# Shaping a minibinder against a Cytophagia amidinotransferase

The surface covered by this 78-residue helical minibinder lies on an amidinotransferase from Cytophagia. It takes in a largely polar helix, the edge of a neighbouring sheet and loops that mix hydrophobic and charged side chains.

Target sequence: MLKLNIRNETHPLRAVILGIADDMGPALDINPVSKFHMDNGSYPTEAIIKEELLTVQQALESEGIKVYRPENIPNTEQIFVRDIGFVIDETFVVANMKEPVRQKEIKGIETLLDEINPESILRLPKDATIEGGDVVLYNDHIFVGISKRTNNAGFEFIRQAFPHKKVHALPLVVNDDPATNILHLDCAFQPVGTSSAILYEEGFLTTPEIIHELFQPNELIHVNREEKQRMFPNIFSIAPDLVLVEEQFTELIEALQKRGIRSIKTRYSETSKLSGLLRCSTLPLFRHHTTG

Starting binder: GSDDDAEDNADDEALTEEAWDVVQEFLNKTKDDPEAAAEAEKKRRKVAKFLAELLNTKDEDIRKELEENIEDILEAAR

A model of the two together, with the target as the first chain:
């Protein structure tokens, strides 16, 4: 039986699913970022994406973390596994994904799901959409981004399924401008360490009051629009004092270090051209709860 | 109450989607006209606060009050 335990974003990681780039299929002109890179000859090859993912796998394994990979689905992008499901406590929630082209990705982890107690797997009603990038945990709080990908019915389902958690809806800015658009909550908000968070305030339709109630001003690492566009909040914590971060994010790395949070600097710039970064590529399964 | 939760959730979903659409429409309309942008931002903030309250409230009396005011709020925003 595969064991599940995720109670926040930062407890010491023991097991994770990492995306794959095998057999991604052809580059599709389905968003402005992909079109830009196709037109300029800068669209990443499958080979370079696999190289970057291998580096992430090796970094995780060198820290003693068990890394699972999806089984390949032909002609399917399977890099951003964060969205296909998520773990809260000992429950695996299977995402109900908005885009039809992504709905088959869950099949890549069916073998792993077969190793989970069936009573610990939760599925949503057909009209409730939710993707794991919109779900962020902080202690007994669950934050659910309201986006093009996650709707009110998805939020309400989570609130009802976890009645002992404090579940909050955070409406996000969604528009046609890539510089201001927020795809998922994890592009605007990321708890780090024991009491800090990365925040892009302009990513929310209105002031996220609950975030300011839970984090003091000096506990917030604010990012600007350029940093948000580069996806600074999309880091992946492997311990309260240790995070995976894109190596070029020098300002973020320094801000984390000042707070006692060490960085494993990873090269992920080619994969990020697909509009996802380190959190987007990882689905944590087990974090050890320490007494500190 | 709790015995009305399923029916209320369906009605809340339609209202929240309408409010969300109105806010997104304002964000998209204002790119080319600075005066329209300033006025639209005021309207956007009213609807966005309404949306956040409606989504997050557990209090049935507050939810009913918000639902009774929704047409006035959305009409004022248009």
């Amino acid at each position: 039986m595969l064991k599940l335990n995720i109670r926040n974003e930062t407890h010491p990681l023991r097991a994770v699913i990492l995306g794959i780039a095998d057999d991604m299929g052809p580059a599709l002109d389905i968003n402005p970022v992909s079109k830009f890179h196709m037109d300029n000859g800068s669209y990443p090859t499958e080979a370079i994406i696999k190289e970057e993912l291998l580096t992430v796998q090796q970094a995780l394994e060198s820290e003693g973390i068990k890394v699972y990979r999806p089984e390949n689905i032909p002609n399917t992008e399977q890099i951003f596994v964060r969205d296909i499901g998520f773990v809260i406590d000992e429950t695996f929630v299977v995402a109900n994904m908005k885009e039809p082209v992504r709905q088959k990705e869950i099949k890549g982890i069916e073998t792993l799901l077969d190793e989970i107690n069936p009573e610990s797997i939760l599925r949503l009603p057909k009209d409730a959409t939710i993707e794991g990038g919109d779900v962020v945990l902080y202690n007994d709080h669950i934050f659910v981004g309201i986006s093009k990908r996650t709707n009110n019915a998805g939020f309400e389902f989570i609130r009802q399924a976890f009645p002992h958690k404090k579940v909050h809806a955070l409406p996000l800015v969604v528009n046609d401008d890539p510089a201001t658009n927020i795809l998922h909550l994890d592009c605007a908000f990321q708890p780090v360490g024991t009491s800090s968070a990365i925040l892009y305030e302009e990513g929310f339709l209105t002031t996220p009051e609950i975030i300011h109630e839970l984090f003091q001003p000096n506990e917030l690492i604010h990012v600007n629009r350029e940093e948000k566009q580069r996806m600074f909040p999309n880091i992946f914590s492997i311990a309260p004092d240790l995070v995976l971060v894109e190596e070029q994010f020098t300002e973020l790395i320094e801000a984390l270090q000042k707070r006692g949070i060490r960085s494993i600097k990873t090269r992920y710039s080619e994969t990020s051209k697909l509009s996802g970064l380190l959190r987007c590529s990882t689905l944590p399964l087990f974090r050890h709860h320490t007494t500190g | 109450g709790s015995d009305d939760d399923a029916e209320d959730n369906a009605d809340d979903e339609a209202l929240t989607e309408e409010a969300w659409d109105v806010v997104q429409e304002f964000l998209n309309k204002t790119k080319d006209d600075p005066e329209a942008a300033a006025e639209a931002e005021k309207k956007r903030r009213k609807v966005a606060k309404f949306l956040a309250e409606l989504l997050n409230t557990k209090d049935e009396d507050i939810r009913k009050e918000l639902e009774e005011n929704i047409e006035d709020i959305l009409e004022a925003a248009r």

At the start, the binder's first helix set Glu13 against the target helix and Trp20 and Gln24 against the loop around target Val174. Its second helix ran from target Leu205 to the strand carrying target Ala169.

Each mutant was built from, and compared with, the best design so far, called the template. All structures and binding effects here were computed, and only experiments could confirm them.

## E13T + T57D

The mutant E13T + T57D scored below the starting template. Binder Glu13 had hydrogen-bonded to the backbone of target Ala153, while Thr57, in a binder loop, had only grazed target Arg159. The mutant could not be placed reliably on the target. Threonine may have been too short to reach that backbone, but neither swap was tested alone.

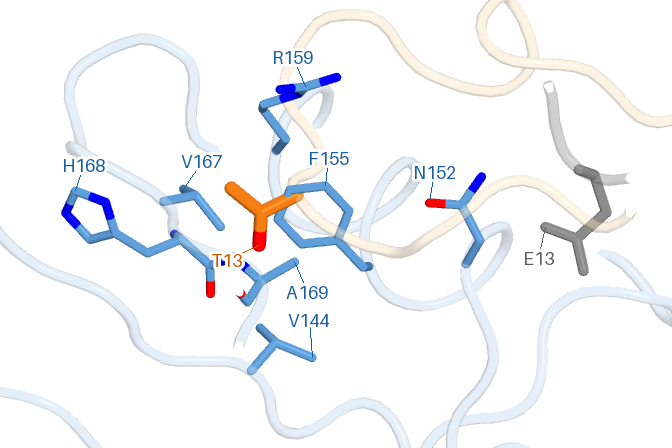
E13T laid onto the template's pose, with the old side chain gray, the new one orange and target residues, including Asn152, Phe155 and Arg159, blue. Dashes in these pictures mark polar contacts in a single prediction; a bond that most other predictions lack is treated as absent in the text.

## K49G + L55D

The predicted effect of K49G + L55D was negative. On the binder's second helix, Leu55 had rested against target Asn152 and Ala169, and Lys49 had brushed target Thr206. No dependable binding arrangement emerged. Aspartate would bring a charge into a spot that leucine had filled, and glycine can loosen a helix, so either swap might have contributed.

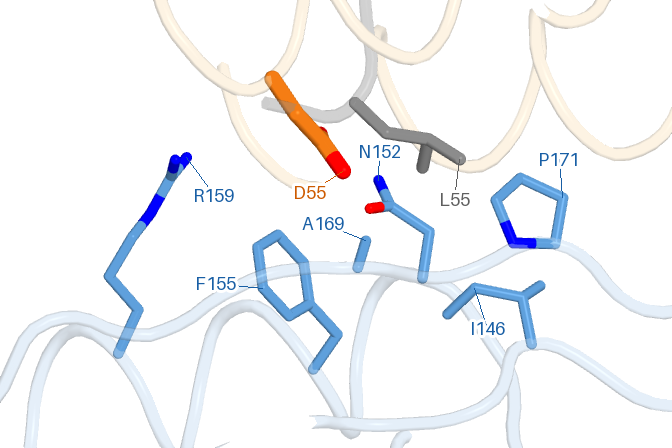
L55D overlaid on the template's pose, near target Asn152, Ala169 and Pro171.

## N56Y

On its own, N56Y was expected to reduce affinity. Binder Asn56, at the end of the second helix, had lain against target Ala169 and hydrogen-bonded to its backbone. With tyrosine, the binder's position became uncertain. A small amide suits the edge of a strand, and the bulky ring probably could not reproduce that fit.

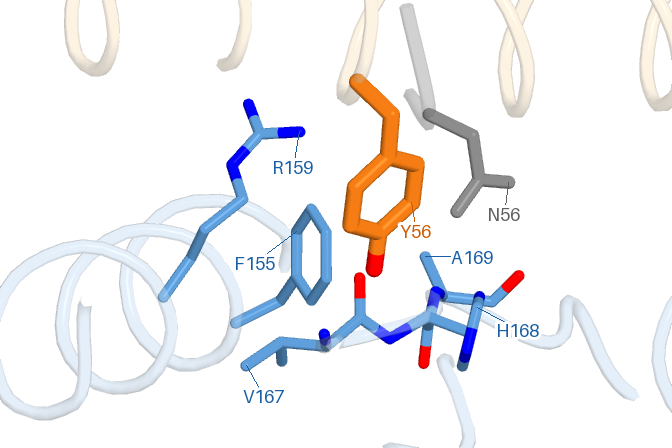
N56Y superimposed on the template's pose, beside target Val167, His168 and Ala169.

## E17L + L55I

With E17L + L55I, the modelled interaction got weaker. Binder Glu17 had made only glancing contact with target Asn151, whereas Leu55 had sat against target Asn152 and Ala169. No trustworthy model of the new complex emerged. Isoleucine branches closer to the backbone than leucine and may have fitted poorly, though E17L could also have been responsible.

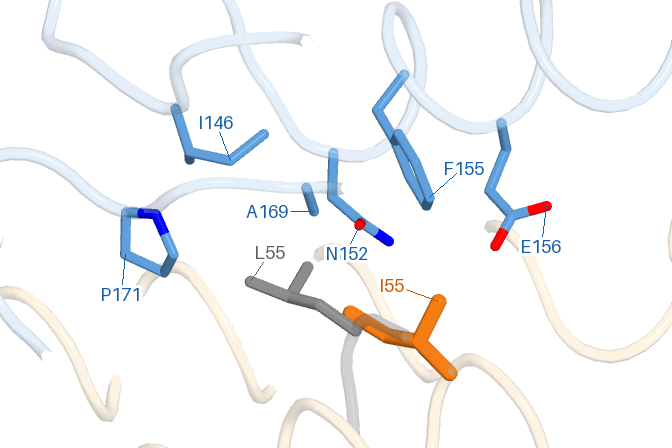
L55I among target Asn152, Phe155, Ala169 and Pro171.

## D11R + E13Q

The pair D11R + E13Q scored far above the starting design and became the template. Where binder Glu13 had bonded to the backbone of target Ala153, Gln13 leaned on target Asn151 and hydrogen-bonded to both the backbone and side chain of target Asn152. Binder position 11 had no lasting target contact before or after.

Nearby, binder Asn9 settled against target Ala153, and binder Asp12 gained packing and a backbone hydrogen bond with target Asn152. Binder Gln24 let go of target Val174, as did binder Leu51 of target Pro171. Unlike glutamate, glutamine can donate as well as accept hydrogen bonds, which plausibly suited this asparagine pair, although Arg11 may have helped indirectly.

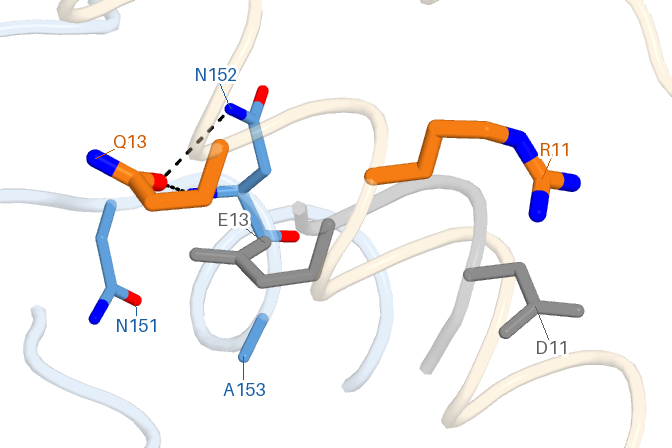
E13Q and D11R with target Asn151, Asn152 and Ala153.

## A48G

The swap A48G was expected to enhance affinity and was carried forward. Ala48, on the binder's second helix, had pressed against target Leu205 and Thr206, which glycine only skimmed. Meanwhile, binder Arg44 gained a hydrogen bond to the backbone of target Phe204, binder Arg45 made a backbone hydrogen bond to target Thr206, and binder Gln24 met target Asn175. Removing the methyl group may have let the helix sit more snugly against the target loop.

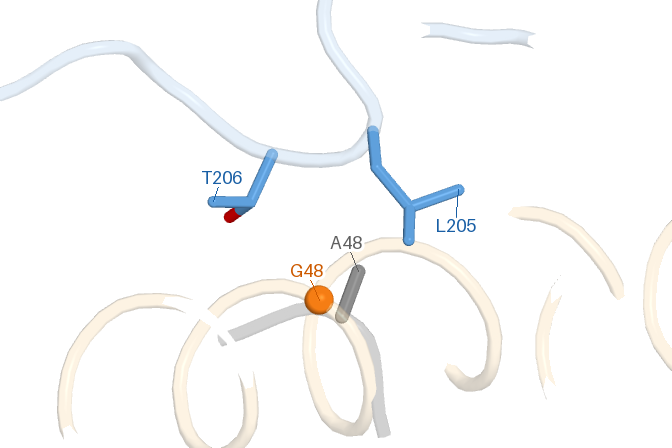
A48G next to target Leu205 and Thr206.

## A19V + L27E + A77I

The modelled interaction got stronger with A19V + L27E + A77I, and all three swaps entered the template. Binder Ala19 had made no consistent target contact, while the larger valine just reached target Leu205. Binder positions 27, on the first helix, and 77, on the third, held no persistent contact in either this mutant or its parent. So small a change in contacts did not explain the gain.

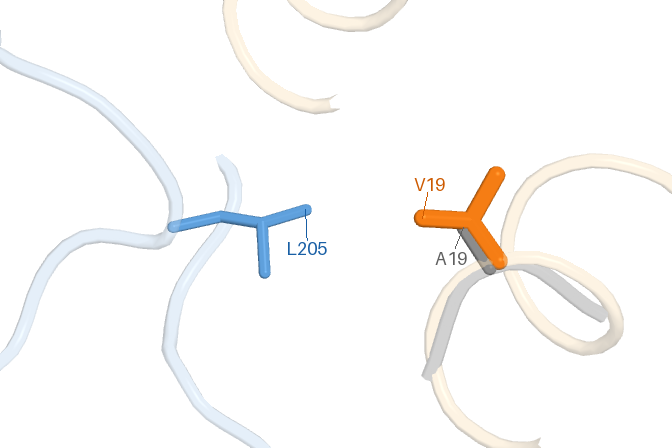
A19V with target Leu205.

## K49Y

The predicted effect of K49Y was neutral, so the template kept its lysine. Binder Lys49 had by now come to rest on target Thr206, whereas tyrosine only brushed target Thr206 and Glu209. The lysine's packing therefore seemed dispensable, and the ring offered no evident advantage.

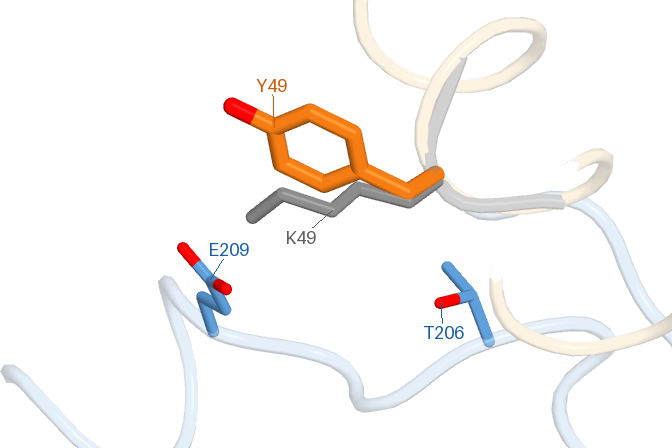
K49Y near target Thr206 and Glu209.

## D12L + W20I + L51K

The combination D12L + W20I + L51K scored far below the template. Binder Trp20 had spanned target Ile146, Ser147, Val174 and Leu205 while hydrogen-bonding to the backbone of target Leu172. Isoleucine, smaller and without a side-chain donor, kept only Val174.

Binder Leu12 preserved the contacts with target Asn152. Binder Lys51 lay on target Pro171, as Leu51 again did in the template, but brought a charge near that nonpolar ring. Elsewhere, binder Gln24 gained a hydrogen bond to target Asp176, Asn9 left target Glu156, and Gln13 and Arg44 lost bonds to the target's Asn152 side chain and Phe204 backbone, respectively. Losing tryptophan was a likely cause, though not an isolated one.

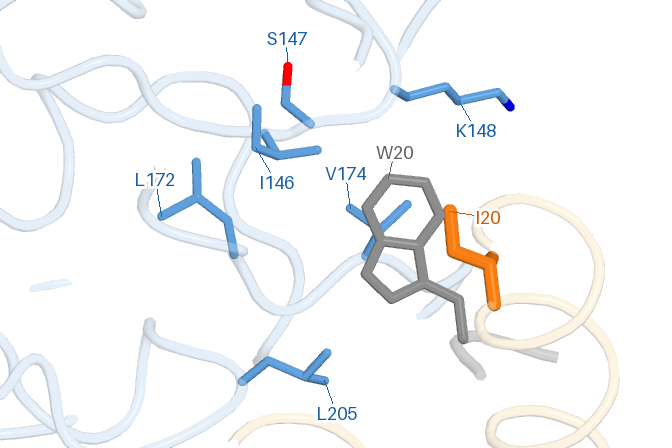
W20I amid target Ile146, Ser147, Leu172, Val174 and Leu205.

## Q24K

Q24K left predicted affinity about the same and was not adopted. Both residues at this first-helix position lay against target Asn175. Glutamine hydrogen-bonded to the backbone of target Asp176, while lysine formed a salt bridge with its side chain. One polar contact apparently stood in for the other.

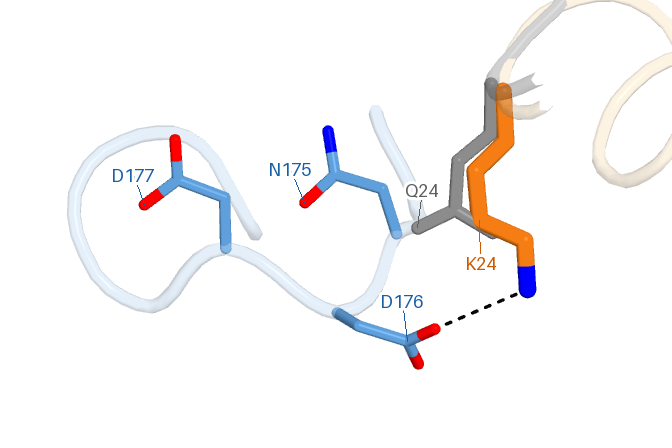
Q24K alongside target Asn175, Asp176 and Asp177.

## N9M

The mutant N9M scored level with the template, which stayed unchanged. Near the start of the binder's first helix, asparagine and methionine both rested on target Ala153 and Glu156. The more hydrophobic side chain found no new partner, which may explain the tie.

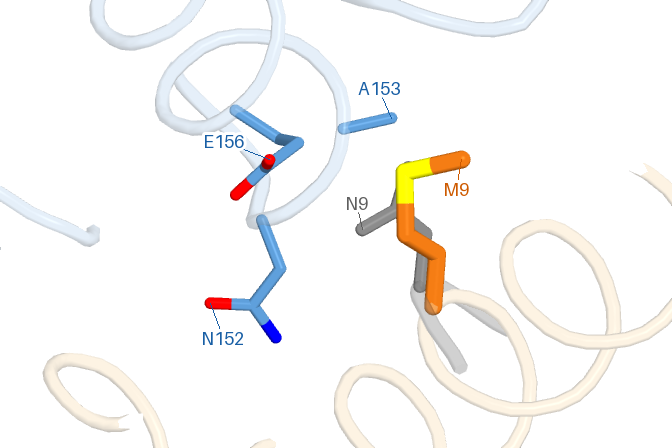
N9M beside target Asn152, Ala153 and Glu156.

## W20I + R44V

Together, W20I + R44V were expected to reduce affinity. Binder Ile20 again retained only target Val174 from tryptophan's broad footprint. Binder Arg44 had hydrogen-bonded to the backbones of target Phe204 and Leu205 and lain along Leu205, which the short, nonpolar valine scarcely reached. Both helices thus lost bonds to the target backbone, and their shares of the decline could not be separated.

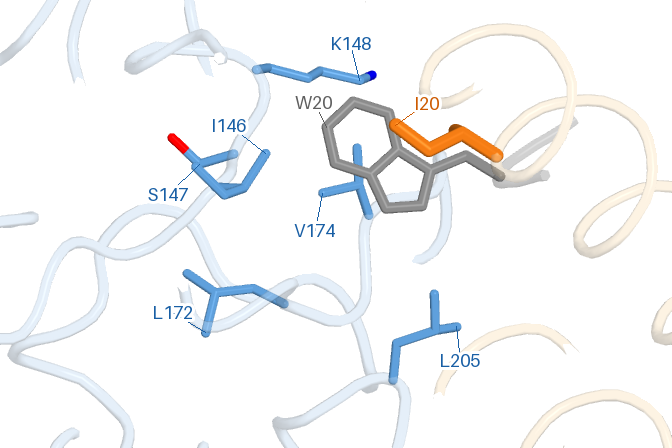
W20I with target Ile146, Leu172, Val174 and Leu205.

## Q13K + W20T + L51V

For Q13K + W20T + L51V, the predicted effect was strongly negative. The swaps replaced binder Gln13 at target Asn151 and Asn152, binder Trp20 among the target loops, and binder Leu51 on target Pro171. No reliable bound structure was obtained. Lysine cannot accept hydrogen bonds as glutamine does, and the other two side chains shrank, so several parts of the interface may have failed together.

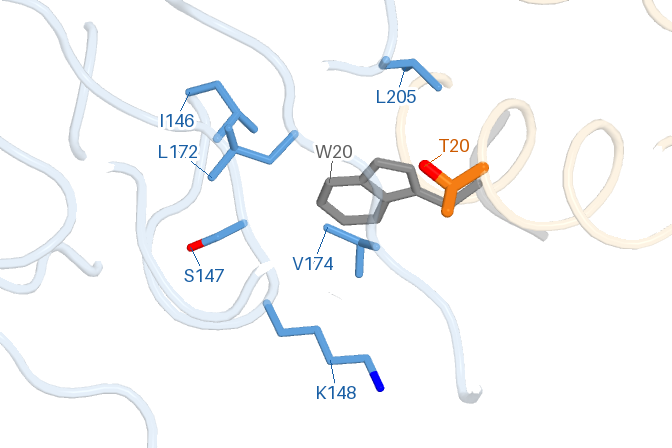
W20T near target Ile146, Ser147, Val174 and Leu205.

## R44K

With R44K, the modelled interaction was essentially unchanged, and arginine stayed in the template. Binder Lys44 still lay along target Leu205 but lacked arginine's hydrogen bonds to the backbones of target Phe204 and Leu205. Those bonds appeared less important than the long, positively charged side chain that both residues offered.

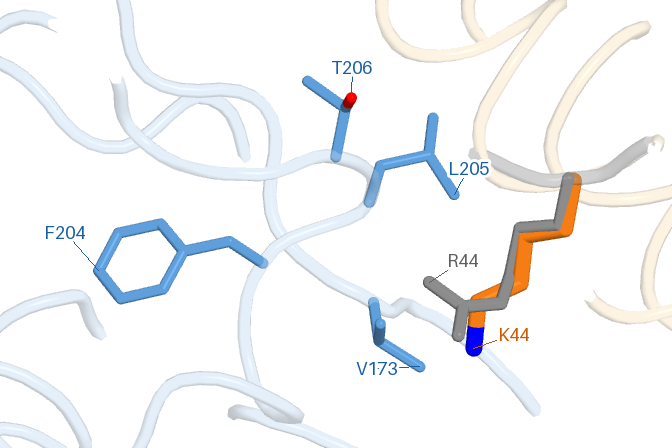
R44K beside target Phe204, Leu205 and Thr206.

## T16V + W20V + K29R

The mutant T16V + W20V + K29R scored below the template. Binder Thr16 had hydrogen-bonded to target Asn152, whereas valine, lacking the hydroxyl, merely grazed target Ile146. Binder Val20 kept only target Val174, and binder position 29 engaged the target in neither form. Binder Asn9 also lost target Ala153, and binder Asp12 lost target Asn152. The smaller side chain at 20 and the thinned polar network could both have contributed.

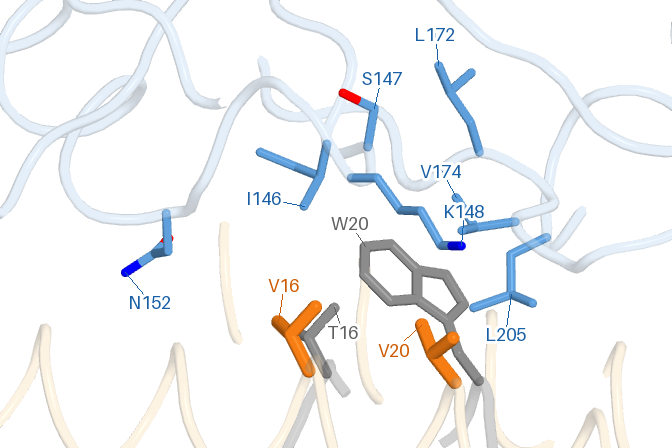
W20V and T16V with target Ile146, Asn152, Val174 and Leu205.

## The best design and what the target favored

The top-ranked design came from the A19V + L27E + A77I mutant and also carried D11R + E13Q and A48G. It scored far above the start, with a confidently predicted interface.

Final binder: GSDDDAEDNARDQALTEEVWDVVQEFENKTKDDPEAAAEAEKKRRKVGKFLAELLNTKDEDIRKELEENIEDILEAIR

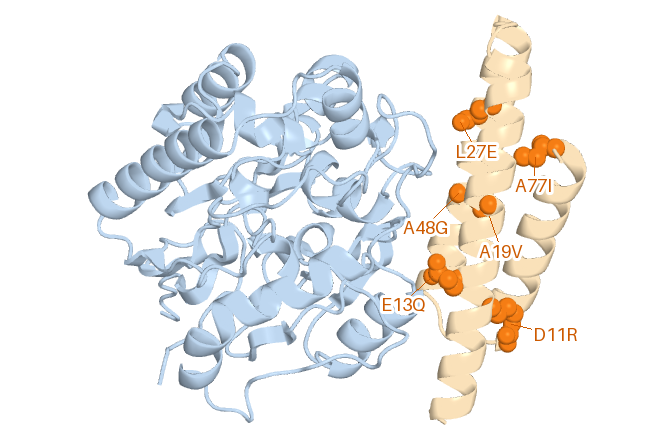
The whole final complex, with the target pale blue, the binder pale orange and side chains that differ from the start as orange spheres.

On the binder's first helix, the predictions favored a neutral amide at position 13, with Asp12 and the Thr16 hydroxyl also gathered around target Asn152. They also favored a large aromatic donor at 20, able to cover target Ile146, Val174 and Leu205 and bond to the Leu172 backbone. Every mutant that shrank Trp20 scored lower, although each carried other swaps.

On the second helix, they favored a long side chain such as arginine or lysine at 44, glycine over alanine at 48, leucines at 51 and 55, and a small amide at 56 against the target strand. Binder positions 9, 24 and 49 tolerated the alternatives tried. The clearest thing to avoid was a bulky ring at 56. Combined swaps also argued against small branched residues at 20 or 44, threonine or lysine at 13, and charged or beta-branched replacements for the two leucines.